Student: The target is a HIT-like protein from Stappiaceae: MSKCVFCEIAEGRLEPDAKVYENESVIAFFDRGAIAPYHTLVVPKRHSTNIFDIHEDDLIAVTRAIKHICLMYKERLGIADIQIVSSNGKEAQQDAFHTHFHVVPRHKGDGQDIVWTPDPTLSAKNEEFLARLNGT

The starting binder is a nanobody, numbered sequentially along its chain: QVQLQESGGGLVQPGGSLRLSCAASGDISSFSIMGWYRQSPGKQRELVATIFSRGDTYHVYSVKGRFTISRENAKNAWYLQMNSLKPEDTGVYYCHAEESADSESWGQGTQVTVSS

Here is the predicted structure of the unmutated complex.
């Protein structure tokens, strides 16, 4: 029955570092664990754990807020390079169990590159993967 | 399941200090969330402070500036330093941990009493 930190922020019982956007459904504020200047969390006020249980209307509202914030950062700060990240599940490194999206400004040499190692054998299996997805 | 045990509670005068400790039976370096909750007589258990795996911390308004959460991964422990204690801080304090959305643990609680 514990209330999570993001619920407490949404209900006004805990103050975030810096609130940058708020409407009836969404609140956004700077991440205290920031990896970049203006690293922002965009959070639906209604509790959900991640993408699998968020209400669709809340997901729409969050997505609209993200665009608003990114445009504001570009217009006011000249920030033109942004990663948007959401982690859903333990193996995807989710570490706060209230749905949230990171808006992470990037610049050359910031040391925060996500490095993927492509597996060249996987694309040849895409028809197999699709058939399994579709039950054929 | 990780077992959690609080210590450091007790009786203290207003304006005094206490340091609560939470000892975990396993490795806490993989925990996503570690925290402290409290329950005052006749009230529901409420959040006091949280520390996330990246080291960022949050404190509720009623304790901000007076309480500080911290952790020591090498000792499998986290702490609540409570300064400038007030009678309204009286209650049972519980440590809490989450490894995932489906995996949480609670301590048994330690009594903190602030009274002259």
């Amino acid at each position: 029955m514990s209330k999570c930190v993001f619920c407490e922020i949404a209900e006004g019982r805990l103050e975030p570092d810096a609130k940058v956007y708020e409407n009836e459904s969404v609140i956004a504020f700077f991440d205290r664990g920031a990896i970049a200047p203006y690293h922002t969390l965009v959070v639906p006020k209604r509790h959900s754990t991640n993408i699998f249980d968020i209400h669709e209307d809340d997901l729409i509202a969050v997505t609209r807020a993200i665009k608003h914030i990114c445009l504001m950062y570009k217009e006011r700060l000249g920030i033109a390079d942004i990663q948007i990240v959401s982690s859903n599940g333990k193996e995807a490194q989710q570490d706060a169990f209230h749905t949230h999206f990171h808006v992470v400004p990037r610049h050359k040499g910031d040391g925060q590159d996500i490095v993927w190692t492509p597996d060249p054998t996987l694309s040849a299996k895409n028809e197999e993967f699709l058939a399994r997805l579709n039950g054929t | 399941q990780v077992q959690l045990q609080e210590s450091g509670g007790g009786l203290v005068q207003p304006g005094g200090s206490l340091r609560l400790s939470c000892a975990a039976s396993g490795d806490i370096s993989s925990f996503s969330i570690m925290g402290w909750y409290r329950q005052s007589p006749g009230k529901q258990r409420e959040l006091v402070a949280t520390i996330f795996s990246r080291g960022d911390t949050y404190h509720v308004y009623s304790v901000k500036g007076r309480f500080t959460i911290s952790r020591e991964n090498a000792k499998n422990a986290w702490y609540l330093q409570m300064n400038s204690l007030k009678p309204e801080d009286t209650g049972v304090y519980y440590c809490h941990a989450e490894e995932s959305a489906d995996s949480e643990s609670w301590g048994q609680g330690t009594q903190v009493t602030v009274s002259s």

How does it sit?

Tutor: All the structures and binding outcomes here come from computer prediction, with nothing measured. The binder's CDR2 covers target Val5, Leu14 and the stretch from Asp31 to Gly33. CDR1 meets target Asp95 and Phe97, and CDR3 also reaches Phe97. Framework Tyr37 and Trp106 lie against the target's N-terminus.

Student: Binder Thr50 rests on target Val5, and binder Tyr58 on target Val5, Ile9, Leu14 and Arg32. In CDR3, Glu99 and Glu104 only graze the target. How does Thr50Asn + Tyr58Phe + Glu99Asp + Glu104Gln alter the interaction?

Tutor: The predicted interaction is greatly diminished, with no reliable placement for the binder. Polar asparagine may suit the valine poorly, but the four changes cannot be separated.

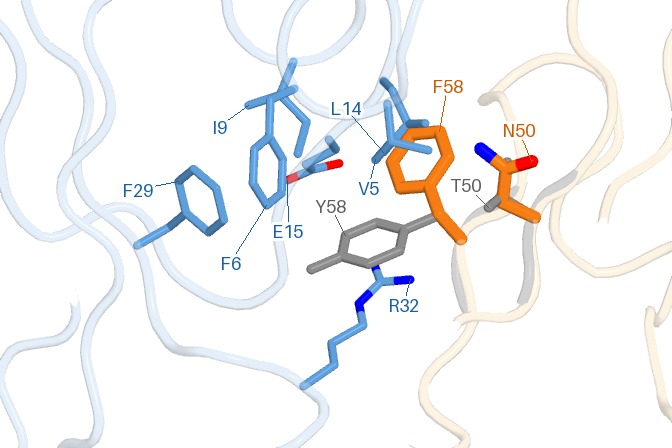
Tyr58Phe and Thr50Asn are laid onto the earlier pose near target Val5, Leu14 and Arg32, with old side chains gray, new ones orange and target residues blue. Here and below, any dashes link polar atoms that lie close in one sampled model; the discussion ignores those that don't recur across predictions.

Student: Does Tyr58Trp alone, on that same patch, do anything to binding?

Tutor: Not really, it is predicted to be neutral, so we keep tyrosine. Tryptophan holds target Val5, Ile9 and Arg32 and trades Leu14 for Pro16, while binder Tyr61 gains a hydrogen bond to target Glu15. The patch seems to accept a larger ring without rewarding it.

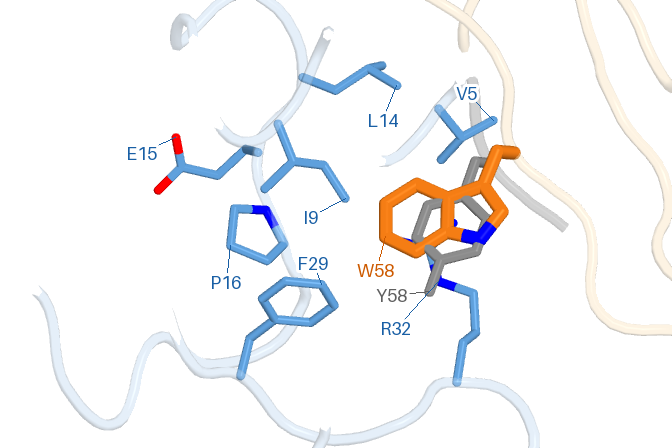
Tyr58Trp is shown with target Val5, Ile9, Leu14, Pro16 and Arg32.

Student: Binder Ser53 hydrogen-bonds to target Asp95. Binder Arg54 forms a salt bridge with target Asp31 and a hydrogen bond to the target's Gly33 backbone, while binder His59 and Glu104 are marginal. What does Ser53Asn + Arg54Thr + His59Ile + Glu104Ser do?

Tutor: It loosens the modelled interaction severely, and no convincing pose emerges. Threonine has neither arginine's reach nor its charge, which may matter beside acidic target residues, though the other changes could contribute.

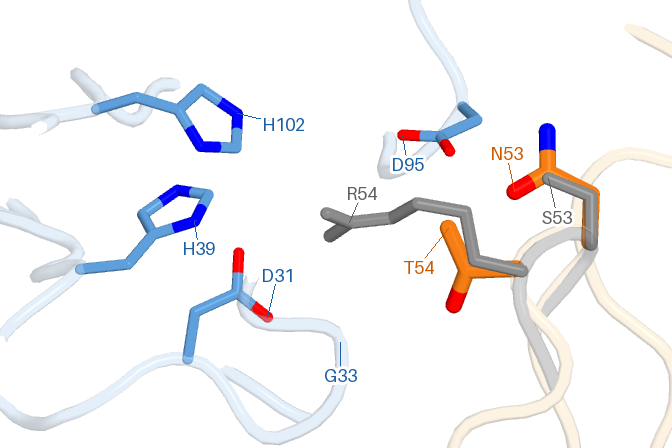
Arg54Thr and Ser53Asn are laid onto the earlier pose near target Asp31, Gly33 and Asp95.

Student: Binder Ser32 sits against target Asp95 and Phe97, and binder Glu98 against that same phenylalanine. Does Ser32Tyr + Arg54Lys + His59Met + Glu98Met push affinity up or down?

Tutor: Far down, in the prediction, again without a trustworthy pose. Lysine preserves the charge at 54, so charge there is not enough. A bulky tyrosine replacing serine is one suspect.

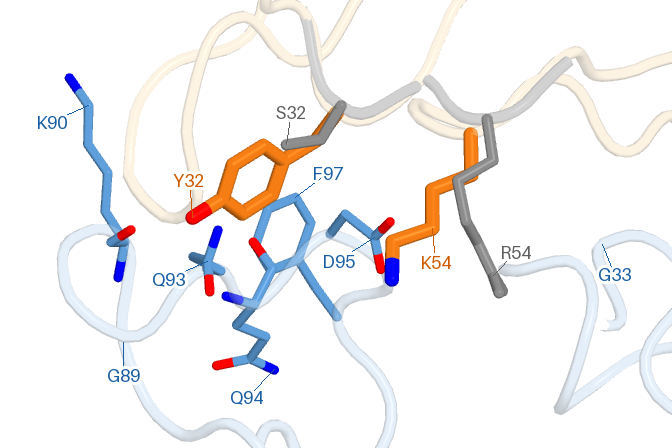
Arg54Lys and Ser32Tyr are laid onto the earlier pose near target Gly33, Asp95 and Phe97.

Student: Binder Asp56 lies on target Arg32 and Gly33, close to the like charge of target Asp31. Does Asp56Glu hurt or help?

Tutor: Neither, by the prediction, so aspartate stays. Glutamate keeps the Arg32 contact, loses Gly33 and still puts a negative charge near Asp31. Elsewhere, binder Leu47 reaches target Glu8, and binder Lys64 no longer sits near the like-charged target Arg32.

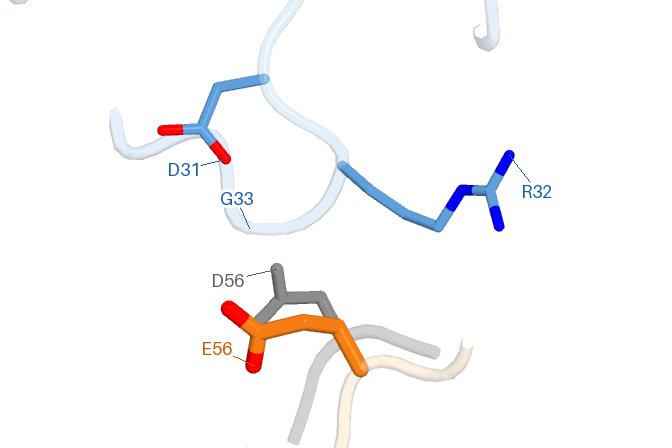
Asp56Glu is shown with target Asp31, Arg32 and Gly33.

Student: And how does Asp56Pro, replacing that same aspartate, alter the interaction?

Tutor: The predicted interaction is enhanced, and this becomes the working design. Proline lies on target Arg32 and Gly33 without bringing a charge near Asp31. The shifts at binder Leu47 and Lys64 recur, but glutamate produced those too. Relief of repulsion or a stiffer loop is a likelier explanation.

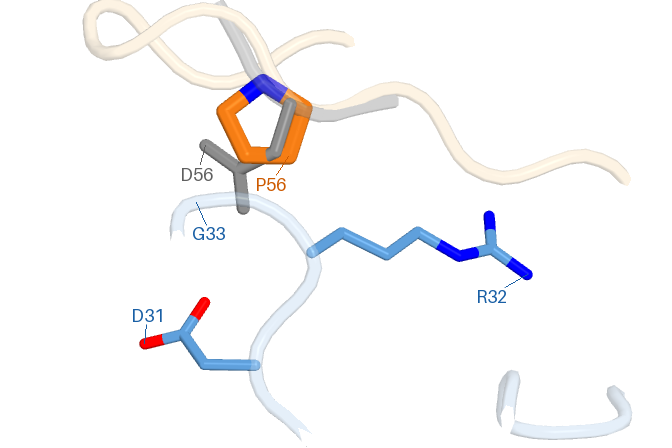
Asp56Pro is shown with target Asp31, Arg32 and Gly33.

Student: Binder Tyr58 now covers target Val5, Leu14 and Arg32. Does Tyr58Gln do anything to binding?

Tutor: Yes, it sharply weakens predicted binding and leaves the pose uncertain. This single change is informative: with tryptophan tolerated and glutamine not, the patch probably needs a broad ring over its hydrophobic side chains and the arginine's long stem.

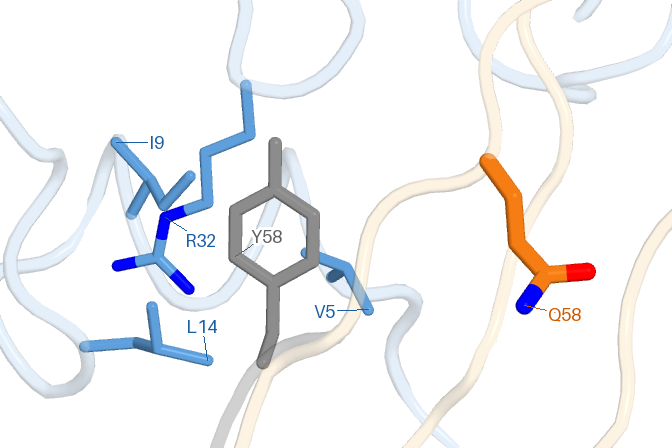
Tyr58Gln is laid onto the earlier pose near target Val5, Ile9, Leu14 and Arg32.

Student: In the working design, binder Thr50 touches target Val5, and binder Ser53 has no stable partner. Binder Arg54 now pairs with target Asp95, and binder Ser100 touches target Lys90. What does Thr50Leu + Ser53Met + Arg54Gly + Ser100Asn do?

Tutor: It loosens the computed interaction drastically, with no dependable pose. Glycine cannot make the salt bridge, and leucine may crowd the valine, but neither is tested alone.

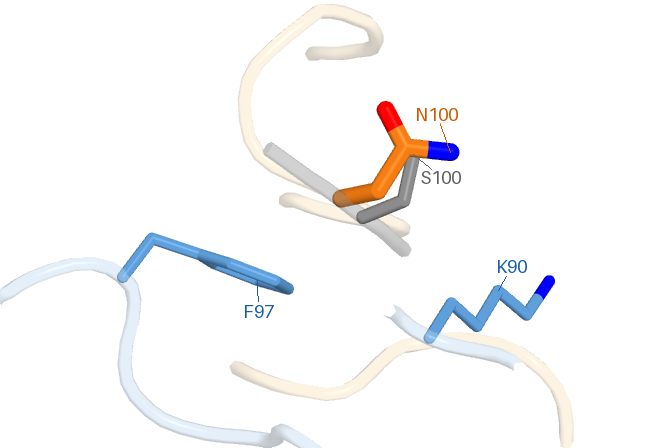
Ser100Asn is shown with target Lys90 and Phe97.

Student: Binder Ser29 makes no lasting contact, and binder Glu98 lies on target Phe97. Does Ser29Leu + Glu98Gln send affinity up or down?

Tutor: Up by a large margin, as predicted, and the pair joins the working design. Leu29 has no steady partner either, Gln98 stays on Phe97, and binder Ala101 loses its packing against that ring, so the contacts do not explain the gain. A neutral amide may suit an aromatic neighbor better than a carboxylate, but the credit belongs to the pair.

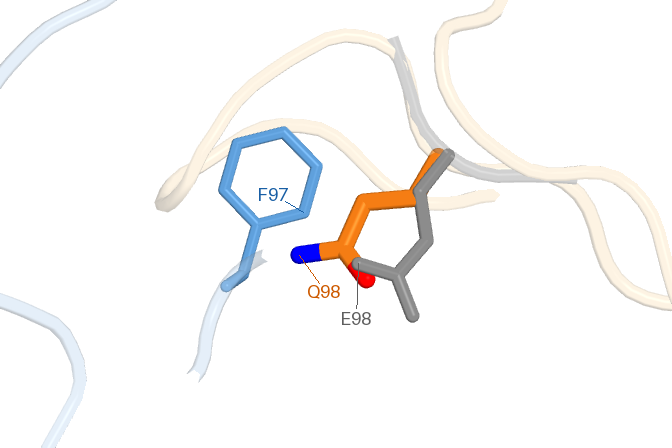
Glu98Gln is shown with target Phe97.

Student: Binder Arg54 still has its salt bridge to target Asp95. Does Arg54Phe hurt or help?

Tutor: It hurts predicted binding, so arginine stays. Phenylalanine reaches Asp95 but only rests against it. A positive side chain probably suits this acidic neighborhood better than a hydrophobic ring does.

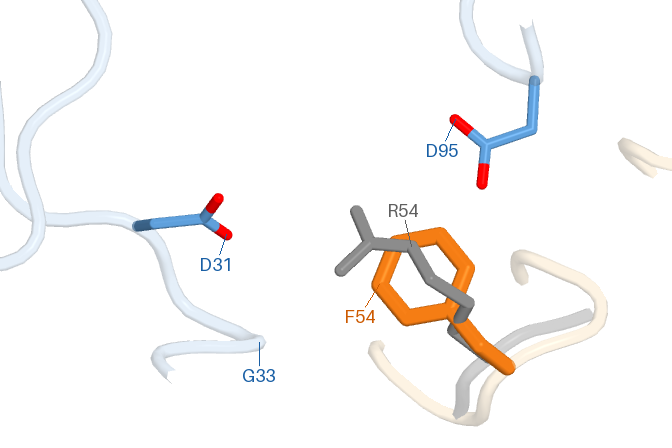
Arg54Phe is shown with target Asp31, Gly33 and Asp95.

Student: Binder Ser100 touches target Lys90, and binder Ala101 brushes target Thr49 and Phe97. How does Ser100Ala + Ala101Gly alter the interaction?

Tutor: The modelled interaction is greatly diminished. Ala100 loses Lys90 and only skims Phe97, while Gly101 keeps the same faint contacts. The lost lysine contact or a floppier CDR3 could be responsible.

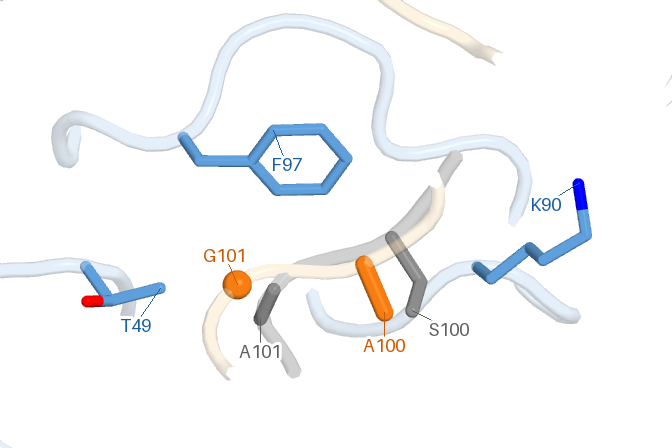
Ser100Ala and Ala101Gly are shown with target Thr49, Lys90 and Phe97.

Student: Binder Leu29 has no steady contact, Ser32 meets target Asp95 and Phe97, Arg54 pairs with that aspartate, and Gln98 lies on that phenylalanine. Does Leu29Ser + Ser32Gly + Arg54Lys + Gln98Glu do anything?

Tutor: Yes, it greatly weakens predicted binding. Lys54 keeps the salt bridge and Glu98 stays on target Phe97, but Gly32 loses the ring and hardly reaches Asp95. Binder Ile33 moves from Phe97 to target Asp95 and Ala96, and binder Ala101 regains Phe97. Undoing the earlier favorable pair plausibly costs much, perhaps compounded by the glycine.

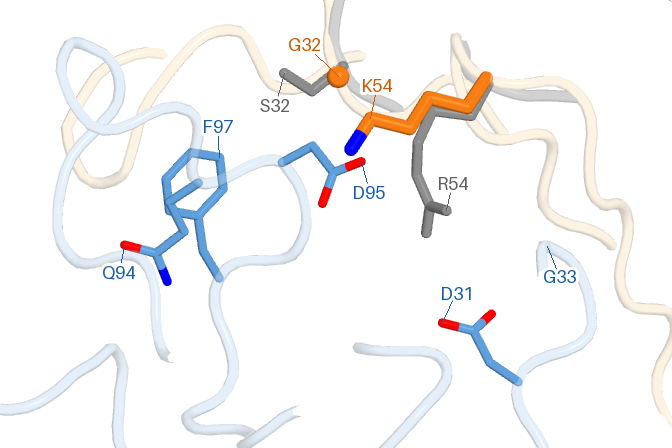
Arg54Lys and Ser32Gly are shown with target Asp31, Asp95 and Phe97.

Student: With binder Ser32 on target Asp95 and Phe97, and binder Ser100 on target Lys90, what does Ser32Tyr + Ser100Glu do?

Tutor: It loosens the predicted interaction considerably. Tyr32 keeps both contacts and Glu100 even adds a salt bridge to Lys90, although binder Lys64 again nears target Arg32. The contacts offer little explanation. Both variants containing Tyr32 fare badly, hinting that bulk is unwelcome there, and a new salt bridge evidently guarantees nothing.

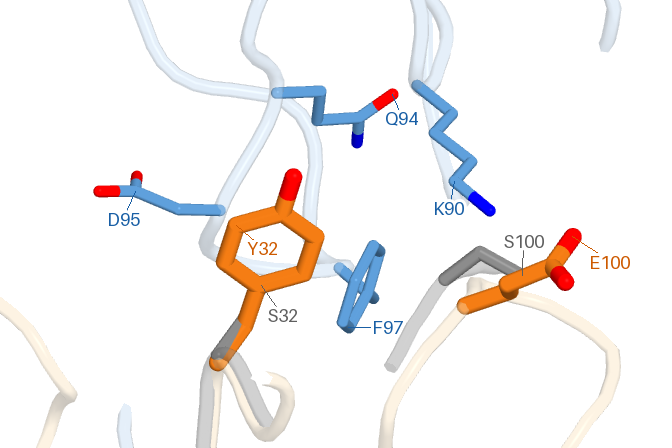
Ser32Tyr and Ser100Glu are shown with target Lys90, Asp95 and Phe97.

Student: Binder Ile33 lies on target Phe97, binder Arg54 pairs with target Asp95, and binder Phe31 and Ser103 lack steady contacts. Does Phe31Leu + Ile33Gln + Arg54Lys + Ser103Asp push affinity up or down?

Tutor: Up, in the prediction, and all four enter the working design. Gln33 trades the ring contact for a hydrogen bond to the target's Asp95 backbone. Lys54 only grazes Asp95, and Leu31 and Asp103 find no steady partners. The new bond may contribute, though it is not isolated, and the salt bridge at 54 appears dispensable in this combination.

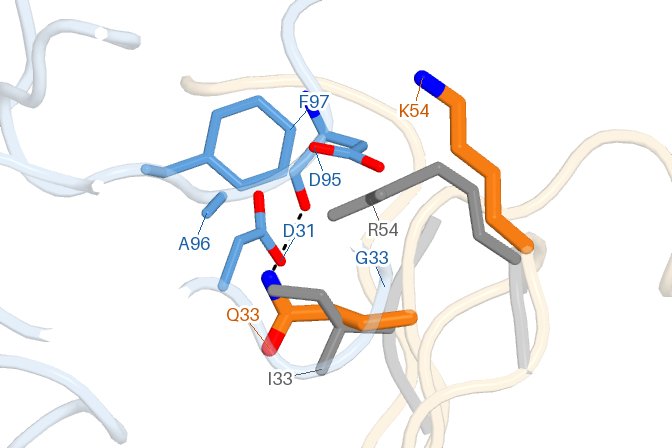
Ile33Gln and Arg54Lys are shown with target Asp31, Asp95 and Phe97.

Student: Binder Gln33 has that backbone bond, and binder Glu99 now forms a salt bridge with target Lys90. Does Gln33Leu + Glu99Asp hurt or help?

Tutor: It hurts predicted binding badly, leaving no credible pose. Leucine's side chain cannot hydrogen-bond, and the shorter aspartate may fall short of the lysine. Either could account for it.

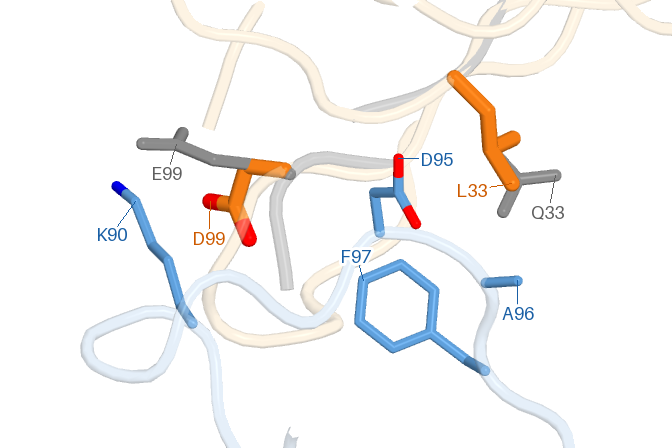
Gln33Leu and Glu99Asp are laid onto the earlier pose near target Lys90 and Asp95.

Student: Binder Pro56 rests on target Arg32. How does Pro56Glu alter the interaction?

Tutor: It leaves the predicted interaction essentially unaltered, and proline stays. Glutamate touches target Arg32 and Gly33 and restores the negative charge near Asp31. That repulsion therefore seems modest at most, and proline's earlier advantage may depend on the surrounding sequence.

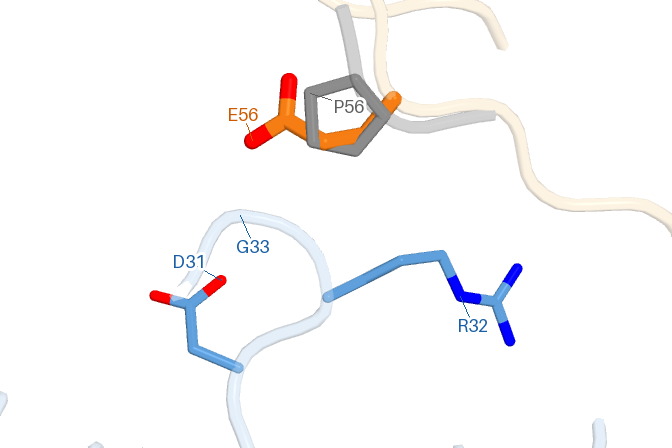
Pro56Glu is shown with target Asp31, Arg32 and Gly33.

Student: Which design is best overall?

Tutor: The one carrying Ser29Leu + Phe31Leu + Ile33Gln + Arg54Lys + Asp56Pro + Glu98Gln + Ser103Asp. It has a confidently modelled interface and is predicted to bind far better than the start: QVQLQESGGGLVQPGGSLRLSCAASGDILSLSQMGWYRQSPGKQRELVATIFSKGPTYHVYSVKGRFTISRENAKNAWYLQMNSLKPEDTGVYYCHAQESADDESWGQGTQVTVSS

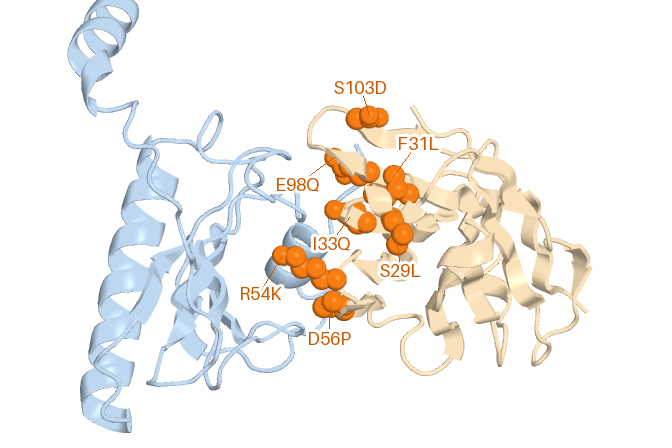
The final complex shows the target in pale blue and the binder in pale orange, with side chains that differ from the start as orange spheres.

Student: So what does this target want from a binder?

Tutor: The predictions favor a large aromatic, tyrosine or tryptophan, at binder position 58 over target Val5 and Arg32. Around it, the best design keeps binder Leu47, Thr50 and Phe52 on that valine, with Tyr37 and Trp106 at the target's N-terminus. Proline suits binder position 56, though glutamate can match it.

Near target Asp95 and Phe97, they favor small Ser32, hydrogen-bonding Gln33, neutral Gln98 and a positive residue at 54 in the binder, while binder Glu99 and Ser100 meet target Lys90. Most of these preferences rest on grouped changes, as do the binder's Leu29, Leu31 and Asp103, which make no steady contact.

The clearest things to avoid are glutamine at binder position 58 and phenylalanine at 54. More tentatively, the predictions discourage tyrosine or glycine at 32, shortening Glu99, and replacing Thr50 or Ser100.